How can a small helical protein hold on to a surface made largely of loops? The site on this target, a cupin domain-containing protein from Pseudomonadota, mixes small nonpolar patches with exposed backbone and charges of both signs. A binder must cover the patches while compensating the polar groups for the water it displaces. All structures and binding outcomes here are computed predictions, not measurements.

Target sequence: MSEPASTGSTSAPSAAASRTPGAKRAGPGEHLFELATVNHMLGGPDYSSANGSCVEGDRMIVALMRMPVGTGAEPHSHPNEQWIYLLEGACRATIAGKQLEAKAGSLLYIPADAVHAIKVTSDHDVVFFTVKDASHNLFGIKA

Starting binder: SELIEILRQELEYYRNALRFASKAWDEEYDGDSDPEGQEIKEKAARRYAKAVAILEDALAELEQ

A model of the two together, with the target as the first chain:
Amino acid sequence: MSEPASTGSTSAPSAAASRTPGAKRAGPGEHLFELATVNHMLGGPDYSSANGSCVEGDRMIVALMRMPVGTGAEPHSHPNEQWIYLLEGACRATIAGKQLEAKAGSLLYIPADAVHAIKVTSDHDVVFFTVKDASHNLFGIKA
Amino acid sequence: SELIEILRQELEYYRNALRFASKAWDEEYDGDSDPEGQEIKEKAARRYAKAVAILEDALAELEQ
């Protein structure tokens, strides 16, 4: 059931398992995923309230995530370059020291290794779609 | 059982939400004093704490 806790080095031939524990690996012949039902996992529990679904291909990791009202993601970083598209709600993002207000329809860009944080500011949950390159798994490093 | 599994997933969700709603914001990283946001956060934390208590009690009864 649970993936072995392996940090950092598992780049082998990619037949069956994702680099991110709990993520769905996009395998041969799989071209359509229903993100609402494909899986459910915490998106980085050391620093983030985000939870949702995650699918991992060879070079990209995608996730559909929800952050509850009153929560967010504490300052953290990761080697992955990241894009975040907000579908619902509003948040304040701090990225590389700059504060930005985002809402549904906004796209945030997080450069590789940039320290960033997110605070839900709407009176309802934030829902976002995110893409990371697969130079690392989904999880970041708390700052 | 399927019911226990569902309740455990909900408990994980609310415990994680409670943990983050209960933390003090680091003003150096947030750069902000926001009384309205603080009230929303505190209200959410109270709601999550109630949900956690209810789910913990339900699971304790079902697993006995």
């Amino acid at each position: 059931m649970s993936e072995p806790a392996s940090t950092g080095s598992t780049s082998a031939p990619s037949a069956a398992a994702s680099r991110t524990p709990g993520a769905k690996r996009a395998g041969p012949g799989e071209h359509l995923f229903e993100l609402a039902t494909v899986n459910h996992m915490l998106g980085g529990p050391d620093y983030s309230s985000a939870n949702g679904s995650c699918v991992e291909g060879d070079r990209m990791i995608v996730a559909l995530m929800r952050m509850p009202v009153g929560t967010g993601a504490e300052p953290h970083s990761h080697p992955n370059e990241q894009w975040i598209y907000l579908l619902e709600g509003a948040c304040r993002a701090t990225i590389a020291g700059k504060q930005l207000e985002a809402k549904a329809g906004s796209l945030l860009y997080i450069p590789a290794d940039a320290v960033h944080a997110i605070k839900v500011t709407s009176d309802h949950d934030v829902v976002f779609f995110t893409v990371k390159d697969a130079s690392h798994n989904l999880f970041g490093i708390k700052a | 059982s399927e019911l226990i599994e569902i309740l455990r997933q909900e408990l994980e969700y609310y415990r994680n939400a409670l943990r983050f709603a209960s933390k003090a914001w680091d003003e150096e990283y947030d750069g902000d004093s926001d009384p309205e946001g603080q009230e929303i956060k505190e209200k959410a934390a109270r709601r999550y704490a109630k949900a956690v208590a209810i789910l913990e009690d339900a699971l304790a009864e079902l697993e006995q």

The binder has two helices joined by a loop. Its first helix lies along target Leu42, Pro45 and Pro68, its loop reaches target Glu74, Arg92 and Lys119, and its second helix meets target Val69 and Gly70. Each design makes replacements in the incumbent, the best binder so far, and is compared with it.

## Design 1

What does Tyr29Phe do in the binder's loop?

Result: Predicted binding is essentially unchanged, and the starting binder remains the incumbent. Tyrosine only grazes target Pro75, Thr94 and Gln99. Phenylalanine, lacking the hydroxyl, settles against target Pro75, Thr94, Val115 and Ala117, but the closer fit brings no net advantage.

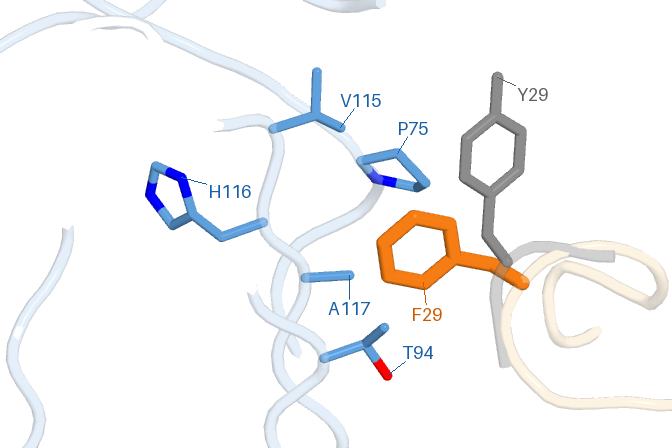
Tyr29Phe near target Pro75, Thr94, Val115 and Ala117, with the old side chain gray, the new one orange and target residues blue. Dashes in these pictures mark polar contacts in a single prediction; the text counts only contacts that most of the models share.

## Design 2

How does the second helix respond to Lys41Leu + Ala44Asp?

Result: Predicted affinity falls sharply. In the incumbent, Lys41 hydrogen-bonds to the backbone of target Gly70, and Ala44 rests against target Val69. The variant cannot be placed reliably. Losing that bond or pressing a carboxylate against valine could be responsible.

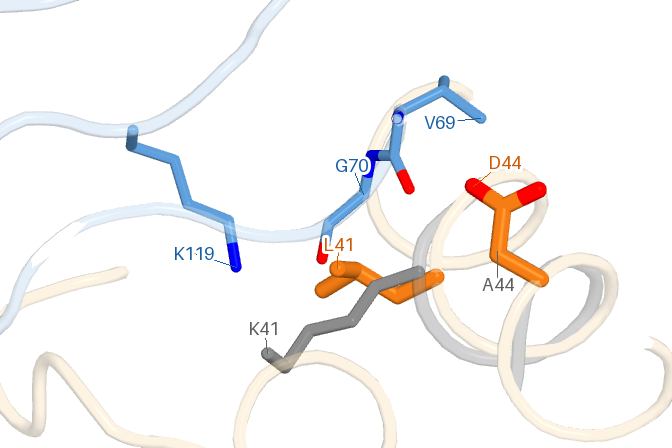
Lys41Leu + Ala44Asp with target Val69, Gly70 and Lys119.

## Design 3

Does removing a loop charge with Asp32Asn matter?

Result: The predicted effect is neutral. Aspartate forms a salt bridge with target Arg92, whereas asparagine finds no lasting partner. That bridge appears dispensable in the starting binder.

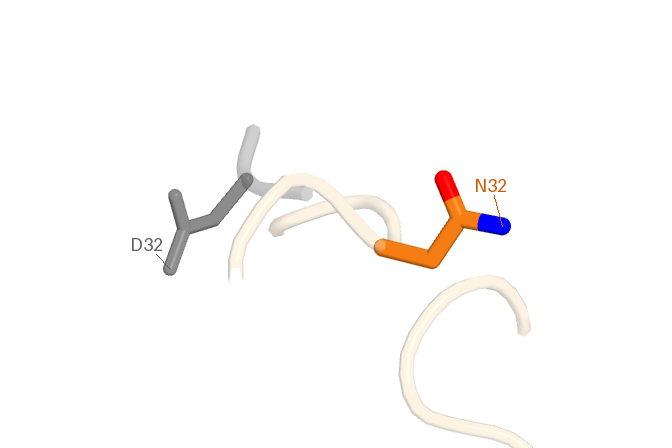
Asp32Asn, with the old binder laid onto the new pose and no target residue near enough to draw.

## Design 4

What follows from Glu12Lys, a charge reversal in the first helix?

Result: Predicted binding is stronger, and this design becomes the incumbent. Both side chains lie against target Leu42, and lysine gains no salt bridge. Nearby, binder Tyr13 leaves target Pro68 for target His40 and Leu42, hydrogen-bonding to the His40 backbone, while binder Gln9 loses contact with that histidine. The benefit may therefore be indirect, through a better-seated tyrosine.

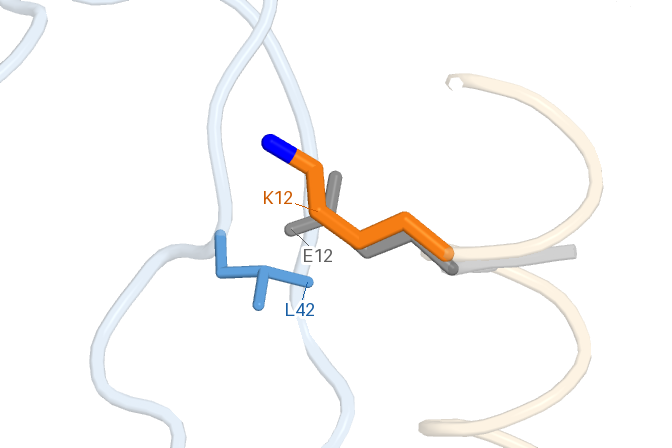
Glu12Lys beside target Leu42.

## Design 5

What happens with Tyr13Asn + Lys23Asn, in the first helix and loop?

Result: The predicted effect is strongly negative. No dependable bound arrangement emerges. Asparagine is probably too short to reproduce either the fit of binder Tyr13 against target His40, Leu42 and Asn51 or the salt bridge from binder Lys23 to target Glu74. The two losses cannot be separated.

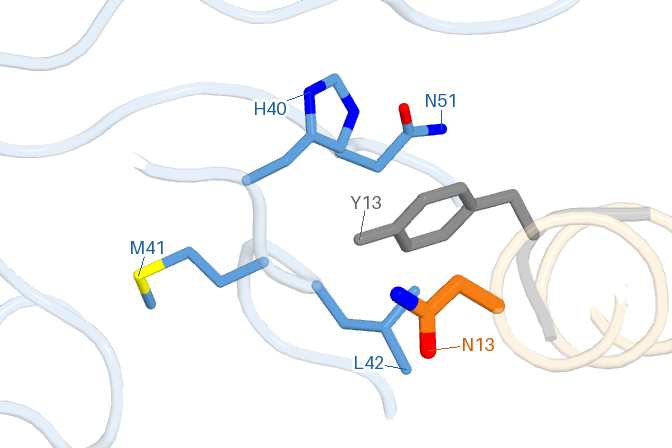
Tyr13Asn, laid onto the earlier design's pose, with target His40, Met41, Leu42 and Asn51.

## Design 6

How does Phe20Met + Lys23Arg fare where the first helix meets the loop?

Result: This design is far inferior by the score. Binder Phe20 spans target Tyr47, Ser48, Ser49, Thr71 and Glu74; methionine gives up Tyr47 and Ser48 while adding target Gly72. Arginine preserves the salt bridge to Glu74, but binder Trp25 loses its hold on target Gly70, Thr71 and Lys119. Keeping hydrophobicity and charge seems insufficient when the shapes change.

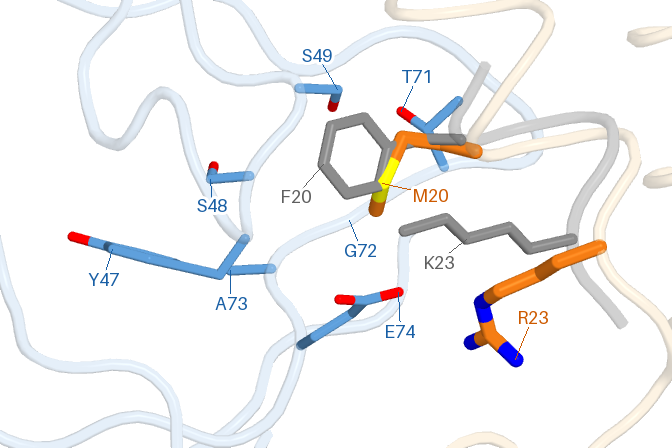
Phe20Met + Lys23Arg among target Tyr47, Ser48, Ser49, Thr71 and Glu74.

## Design 7

Does Arg19Lys in the first helix shift the prediction?

Result: Predicted affinity holds steady, so Arg19 stays. Either side chain donates a hydrogen bond to the backbone of target Pro45, suggesting that both long, basic residues can fill this role.

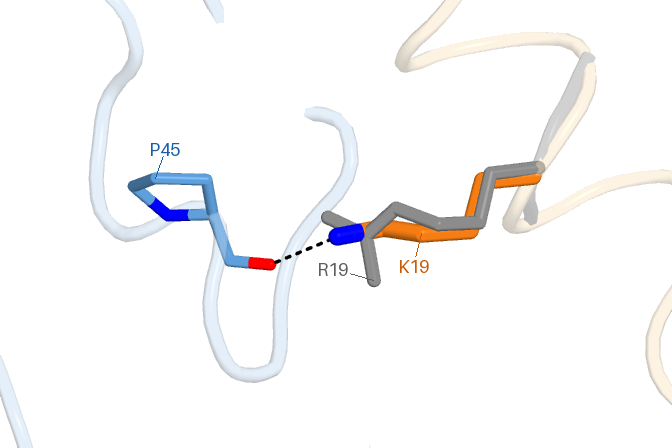
Arg19Lys next to target Pro45.

## Design 8

What comes of removing a loop side chain with Asp30Gly?

Result: The design is level with the incumbent and is not adopted. Binder Asp30 uses its backbone to hydrogen-bond with target Arg92, while glycine only brushes target Arg92 and Gln99. The bond from binder Lys41 to target Gly70 also disappears, so neither bond looks essential.

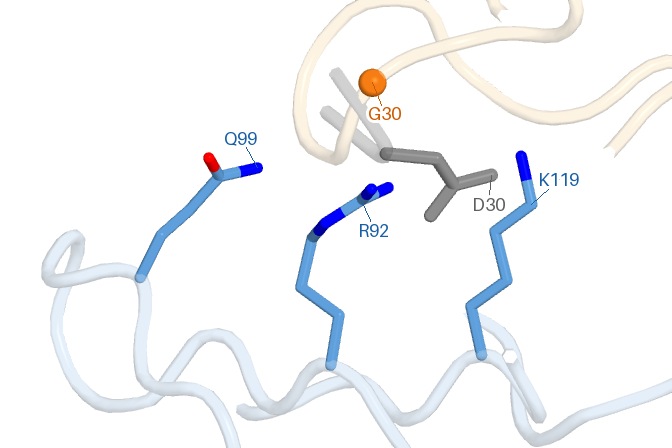
Asp30Gly with target Arg92, Gln99 and Lys119.

## Design 9

How does Tyr29Phe behave now that the binder carries Lys12?

Result: Again, predicted binding hardly moves, and tyrosine stays. In this incumbent it touches target Pro75 and Ala117, and its backbone hydrogen-bonds to target Gln99. Phenylalanine keeps only the Ala117 contact, at no evident cost.

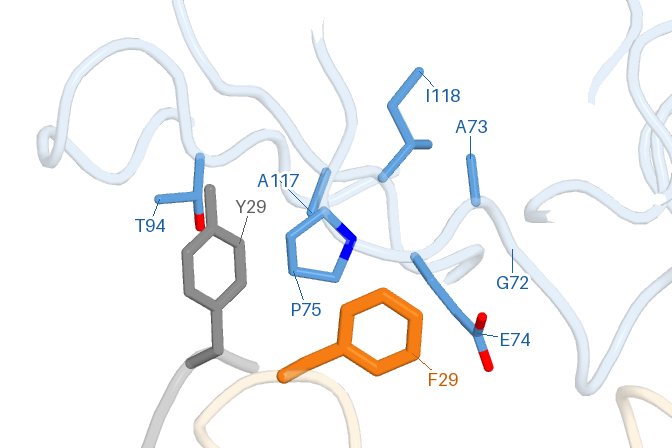
Tyr29Phe near target Pro75, Thr94, Ala117 and Ile118.

## Design 10

What is the effect of Lys23Met + Ala44Gly, in the loop and second helix?

Result: Predicted binding is weaker. Methionine cannot form lysine's salt bridge with target Glu74, and glycine lacks the methyl group that meets target Val69. Binder Lys41 also lets go of target Gly70. Either replacement could be responsible, and glycine may additionally loosen the helix.

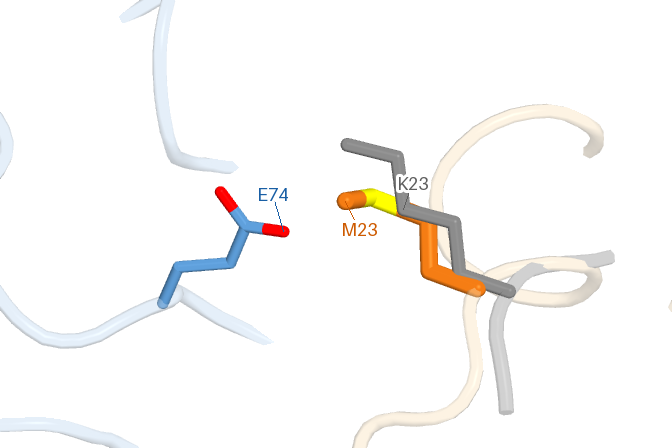
Lys23Met beside target Glu74.

## Design 11

What does adding a hydroxyl through Ala17Ser do in the first helix?

Result: Predicted affinity is about the same, and alanine is retained. Serine sits against target Pro68 as alanine does, so this close contact apparently accepts either small residue.

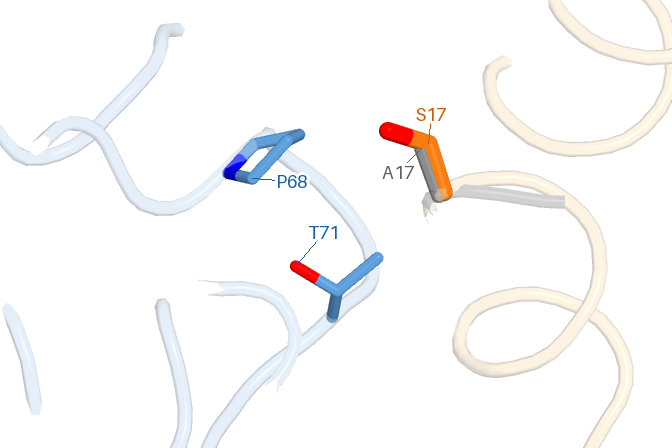
Ala17Ser with target Pro68 and Thr71.

## Design 12

How does Phe20Asn + Ala44Ser, a polar replacement in each helix, compare?

Result: Predicted affinity falls. Asparagine hydrogen-bonds to the backbone of target Gly72, and serine to that of target Val69, which alanine simply touches. However, the phenyl ring's contacts with target Tyr47, Ser48 and Glu74 are gone. The new bonds may do little more than replace bonds to water, leaving the lost packing uncompensated.

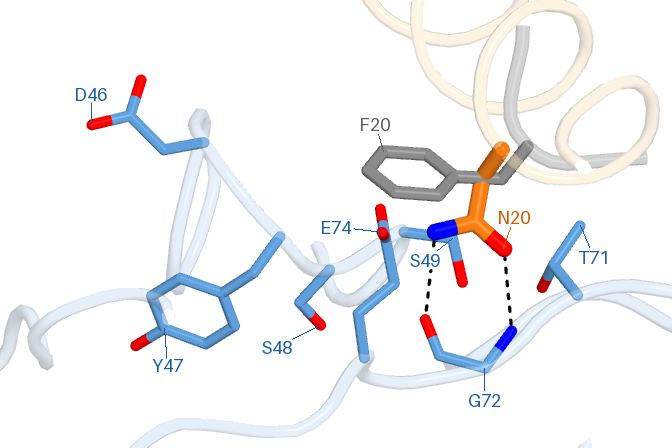
Phe20Asn among target Tyr47, Ser48, Ser49, Thr71, Gly72 and Glu74.

## Design 13

Where does Phe20Ser + Tyr29Phe lead?

Result: The predicted effect is negative. Serine hydrogen-bonds to the backbone of target Gly72 but keeps only target Thr71 from the ring's contacts. Binder Phe29 lies against target Thr94, Ala117, Ile118 and Lys119. Because Tyr29Phe alone is neutral in this incumbent, losing Phe20 is the likely cause.

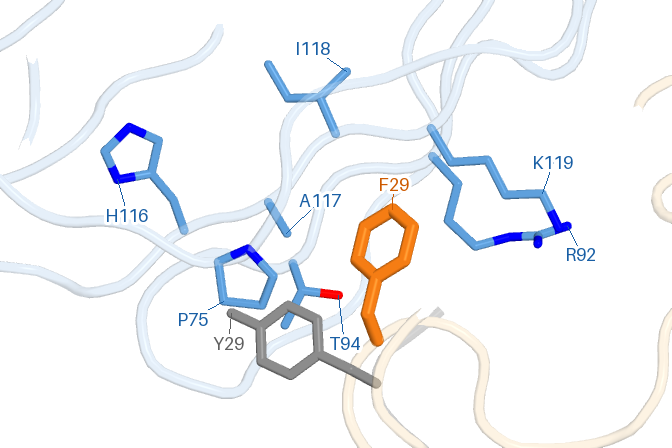
Tyr29Phe with target Thr94, Ala117, Ile118 and Lys119.

## Design 14

What do Glu28Ile + Gly37Glu do in the loop and second helix?

Result: Predicted affinity rises, and both replacements join Lys12 in a new incumbent. Neither original residue has a steady target partner. Now binder Ile28 leans on target Glu74, while binder Glu37 forms salt bridges with target Arg92 and Lys119 and touches target Thr121. Removing an acid near an acidic residue and adding one near basic residues both make chemical sense, and replacing glycine may steady the helix. Neither replacement can be credited alone.

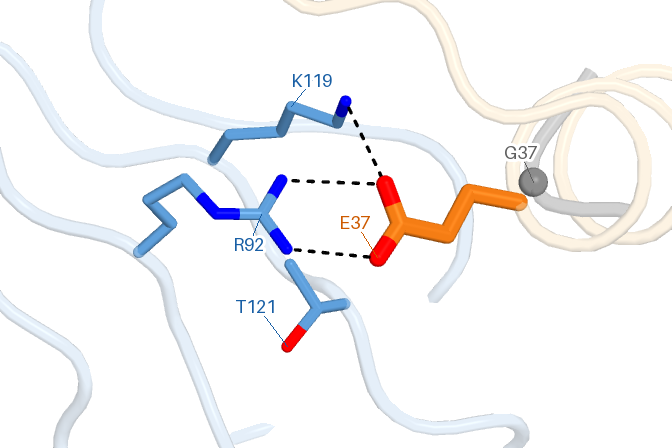
Gly37Glu with target Arg92, Lys119 and Thr121.

## Design 15

Does trimming a first-helix side chain with Asn16Ala make a difference?

Result: There is no appreciable predicted effect, so asparagine remains. It contacts target Leu42, whereas alanine contacts target Ser49, apparently an even exchange.

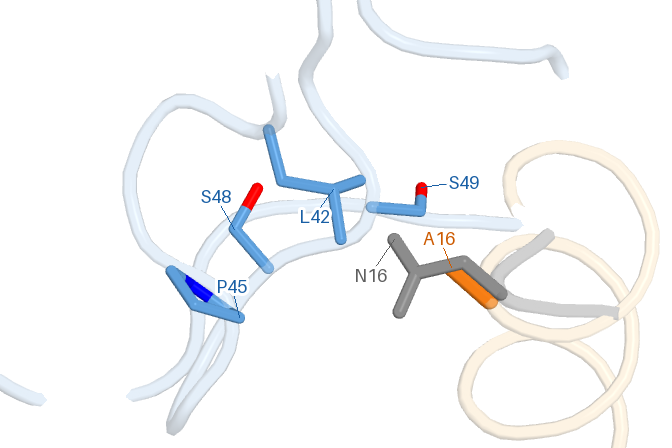
Asn16Ala near target Leu42, Pro45, Ser48 and Ser49.

## Design 16

What happens when Arg19Glu + Ala21Glu adds acids to the first helix?

Result: Predicted binding is much weaker. The variant's placement is too uncertain to interpret. Glutamate cannot donate the hydrogen bond that binder Arg19 gives to the backbone of target Pro45. Binder Ala21 just reaches target Gly70 and Thr71, where a larger, charged group might crowd the loop. Either change could explain the loss.

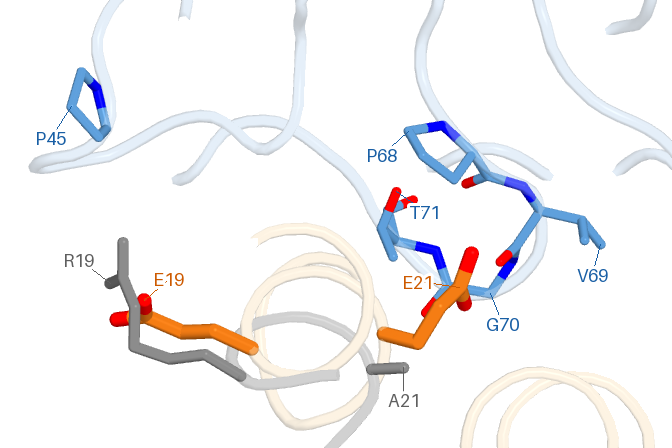
Arg19Glu + Ala21Glu, laid onto the earlier design's pose, with target Pro45, Pro68, Gly70 and Thr71.

## Design 17

How does Gln9Arg, early in the first helix, affect the binder?

Result: By the score it is equivalent, and the incumbent stands. Neither glutamine nor arginine maintains contact with the target here, which probably explains the indifference.

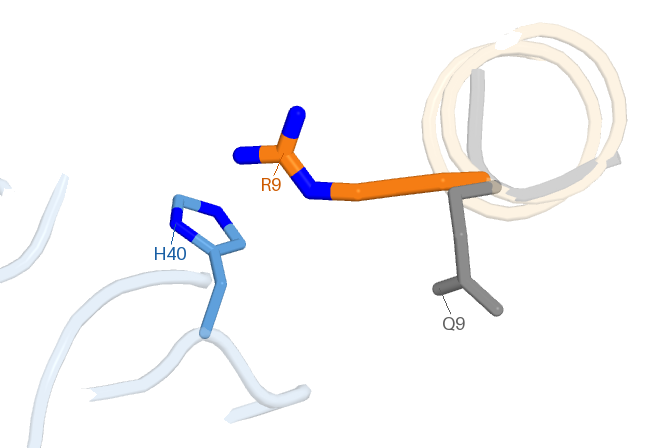
Gln9Arg with target His40.

## Design 18

What does shortening a loop side chain with Ile28Val change?

Result: Predicted binding is much the same, and isoleucine is kept. Both branched side chains rest against target Glu74, so the extra carbon seems unimportant.

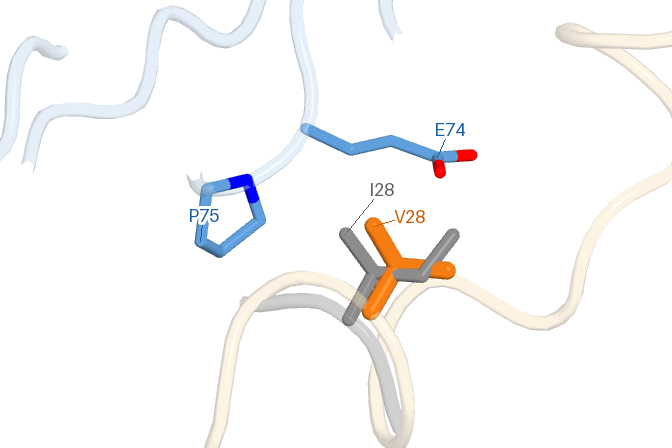
Ile28Val beside target Glu74 and Pro75.

## What this target asks of a binder

The best binder overall is Design 14, which carries Glu12Lys + Glu28Ile + Gly37Glu. It is far superior to the starting binder by the score, and its interface is predicted with confidence.

Final binder: SELIEILRQELKYYRNALRFASKAWDEIYDGDSDPEEQEIKEKAARRYAKAVAILEDALAELEQ

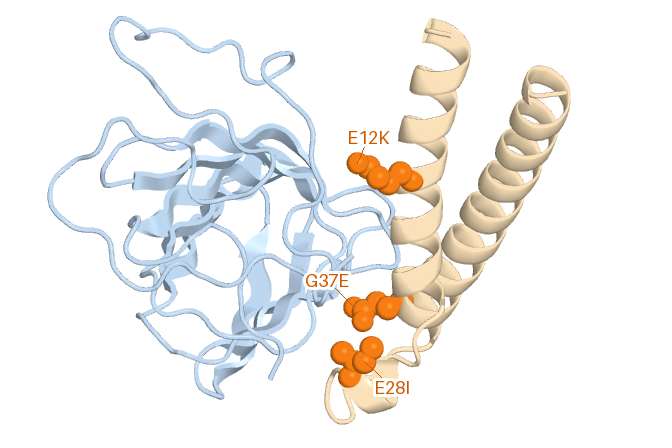
The whole final complex, with the target pale blue, the binder pale orange and side chains that differ from the start as orange spheres.

On the first helix, the predictions favor aromatic rings lying against the target's loops. The clearest case is binder Phe20, spread across target Tyr47, Ser48, Ser49, Thr71 and Glu74. Binder Tyr13 combines packing with a hydrogen bond to the backbone of target His40, although its contribution is not isolated. Lysine is preferred to glutamate at binder position 12, and either arginine or lysine at position 19 serves the backbone of target Pro45.

In the loop and second helix, they favor matching the local charge. Binder Lys23 and a branched, uncharged residue at position 28 face target Glu74, while binder Glu37 faces target Arg92 and Lys119. Alanine at binder position 44 suits target Val69. Support for these preferences comes mainly from paired replacements, so each is provisional.

The predictions disfavor designs that remove the ring at binder position 13 or 20, replace Lys23 or Ala44, or put acids at positions 19 and 21 together. They are indifferent to the single replacements tried at positions 9, 16, 17, 29, 30 and 32, a reminder that gaining or losing a contact need not change predicted affinity.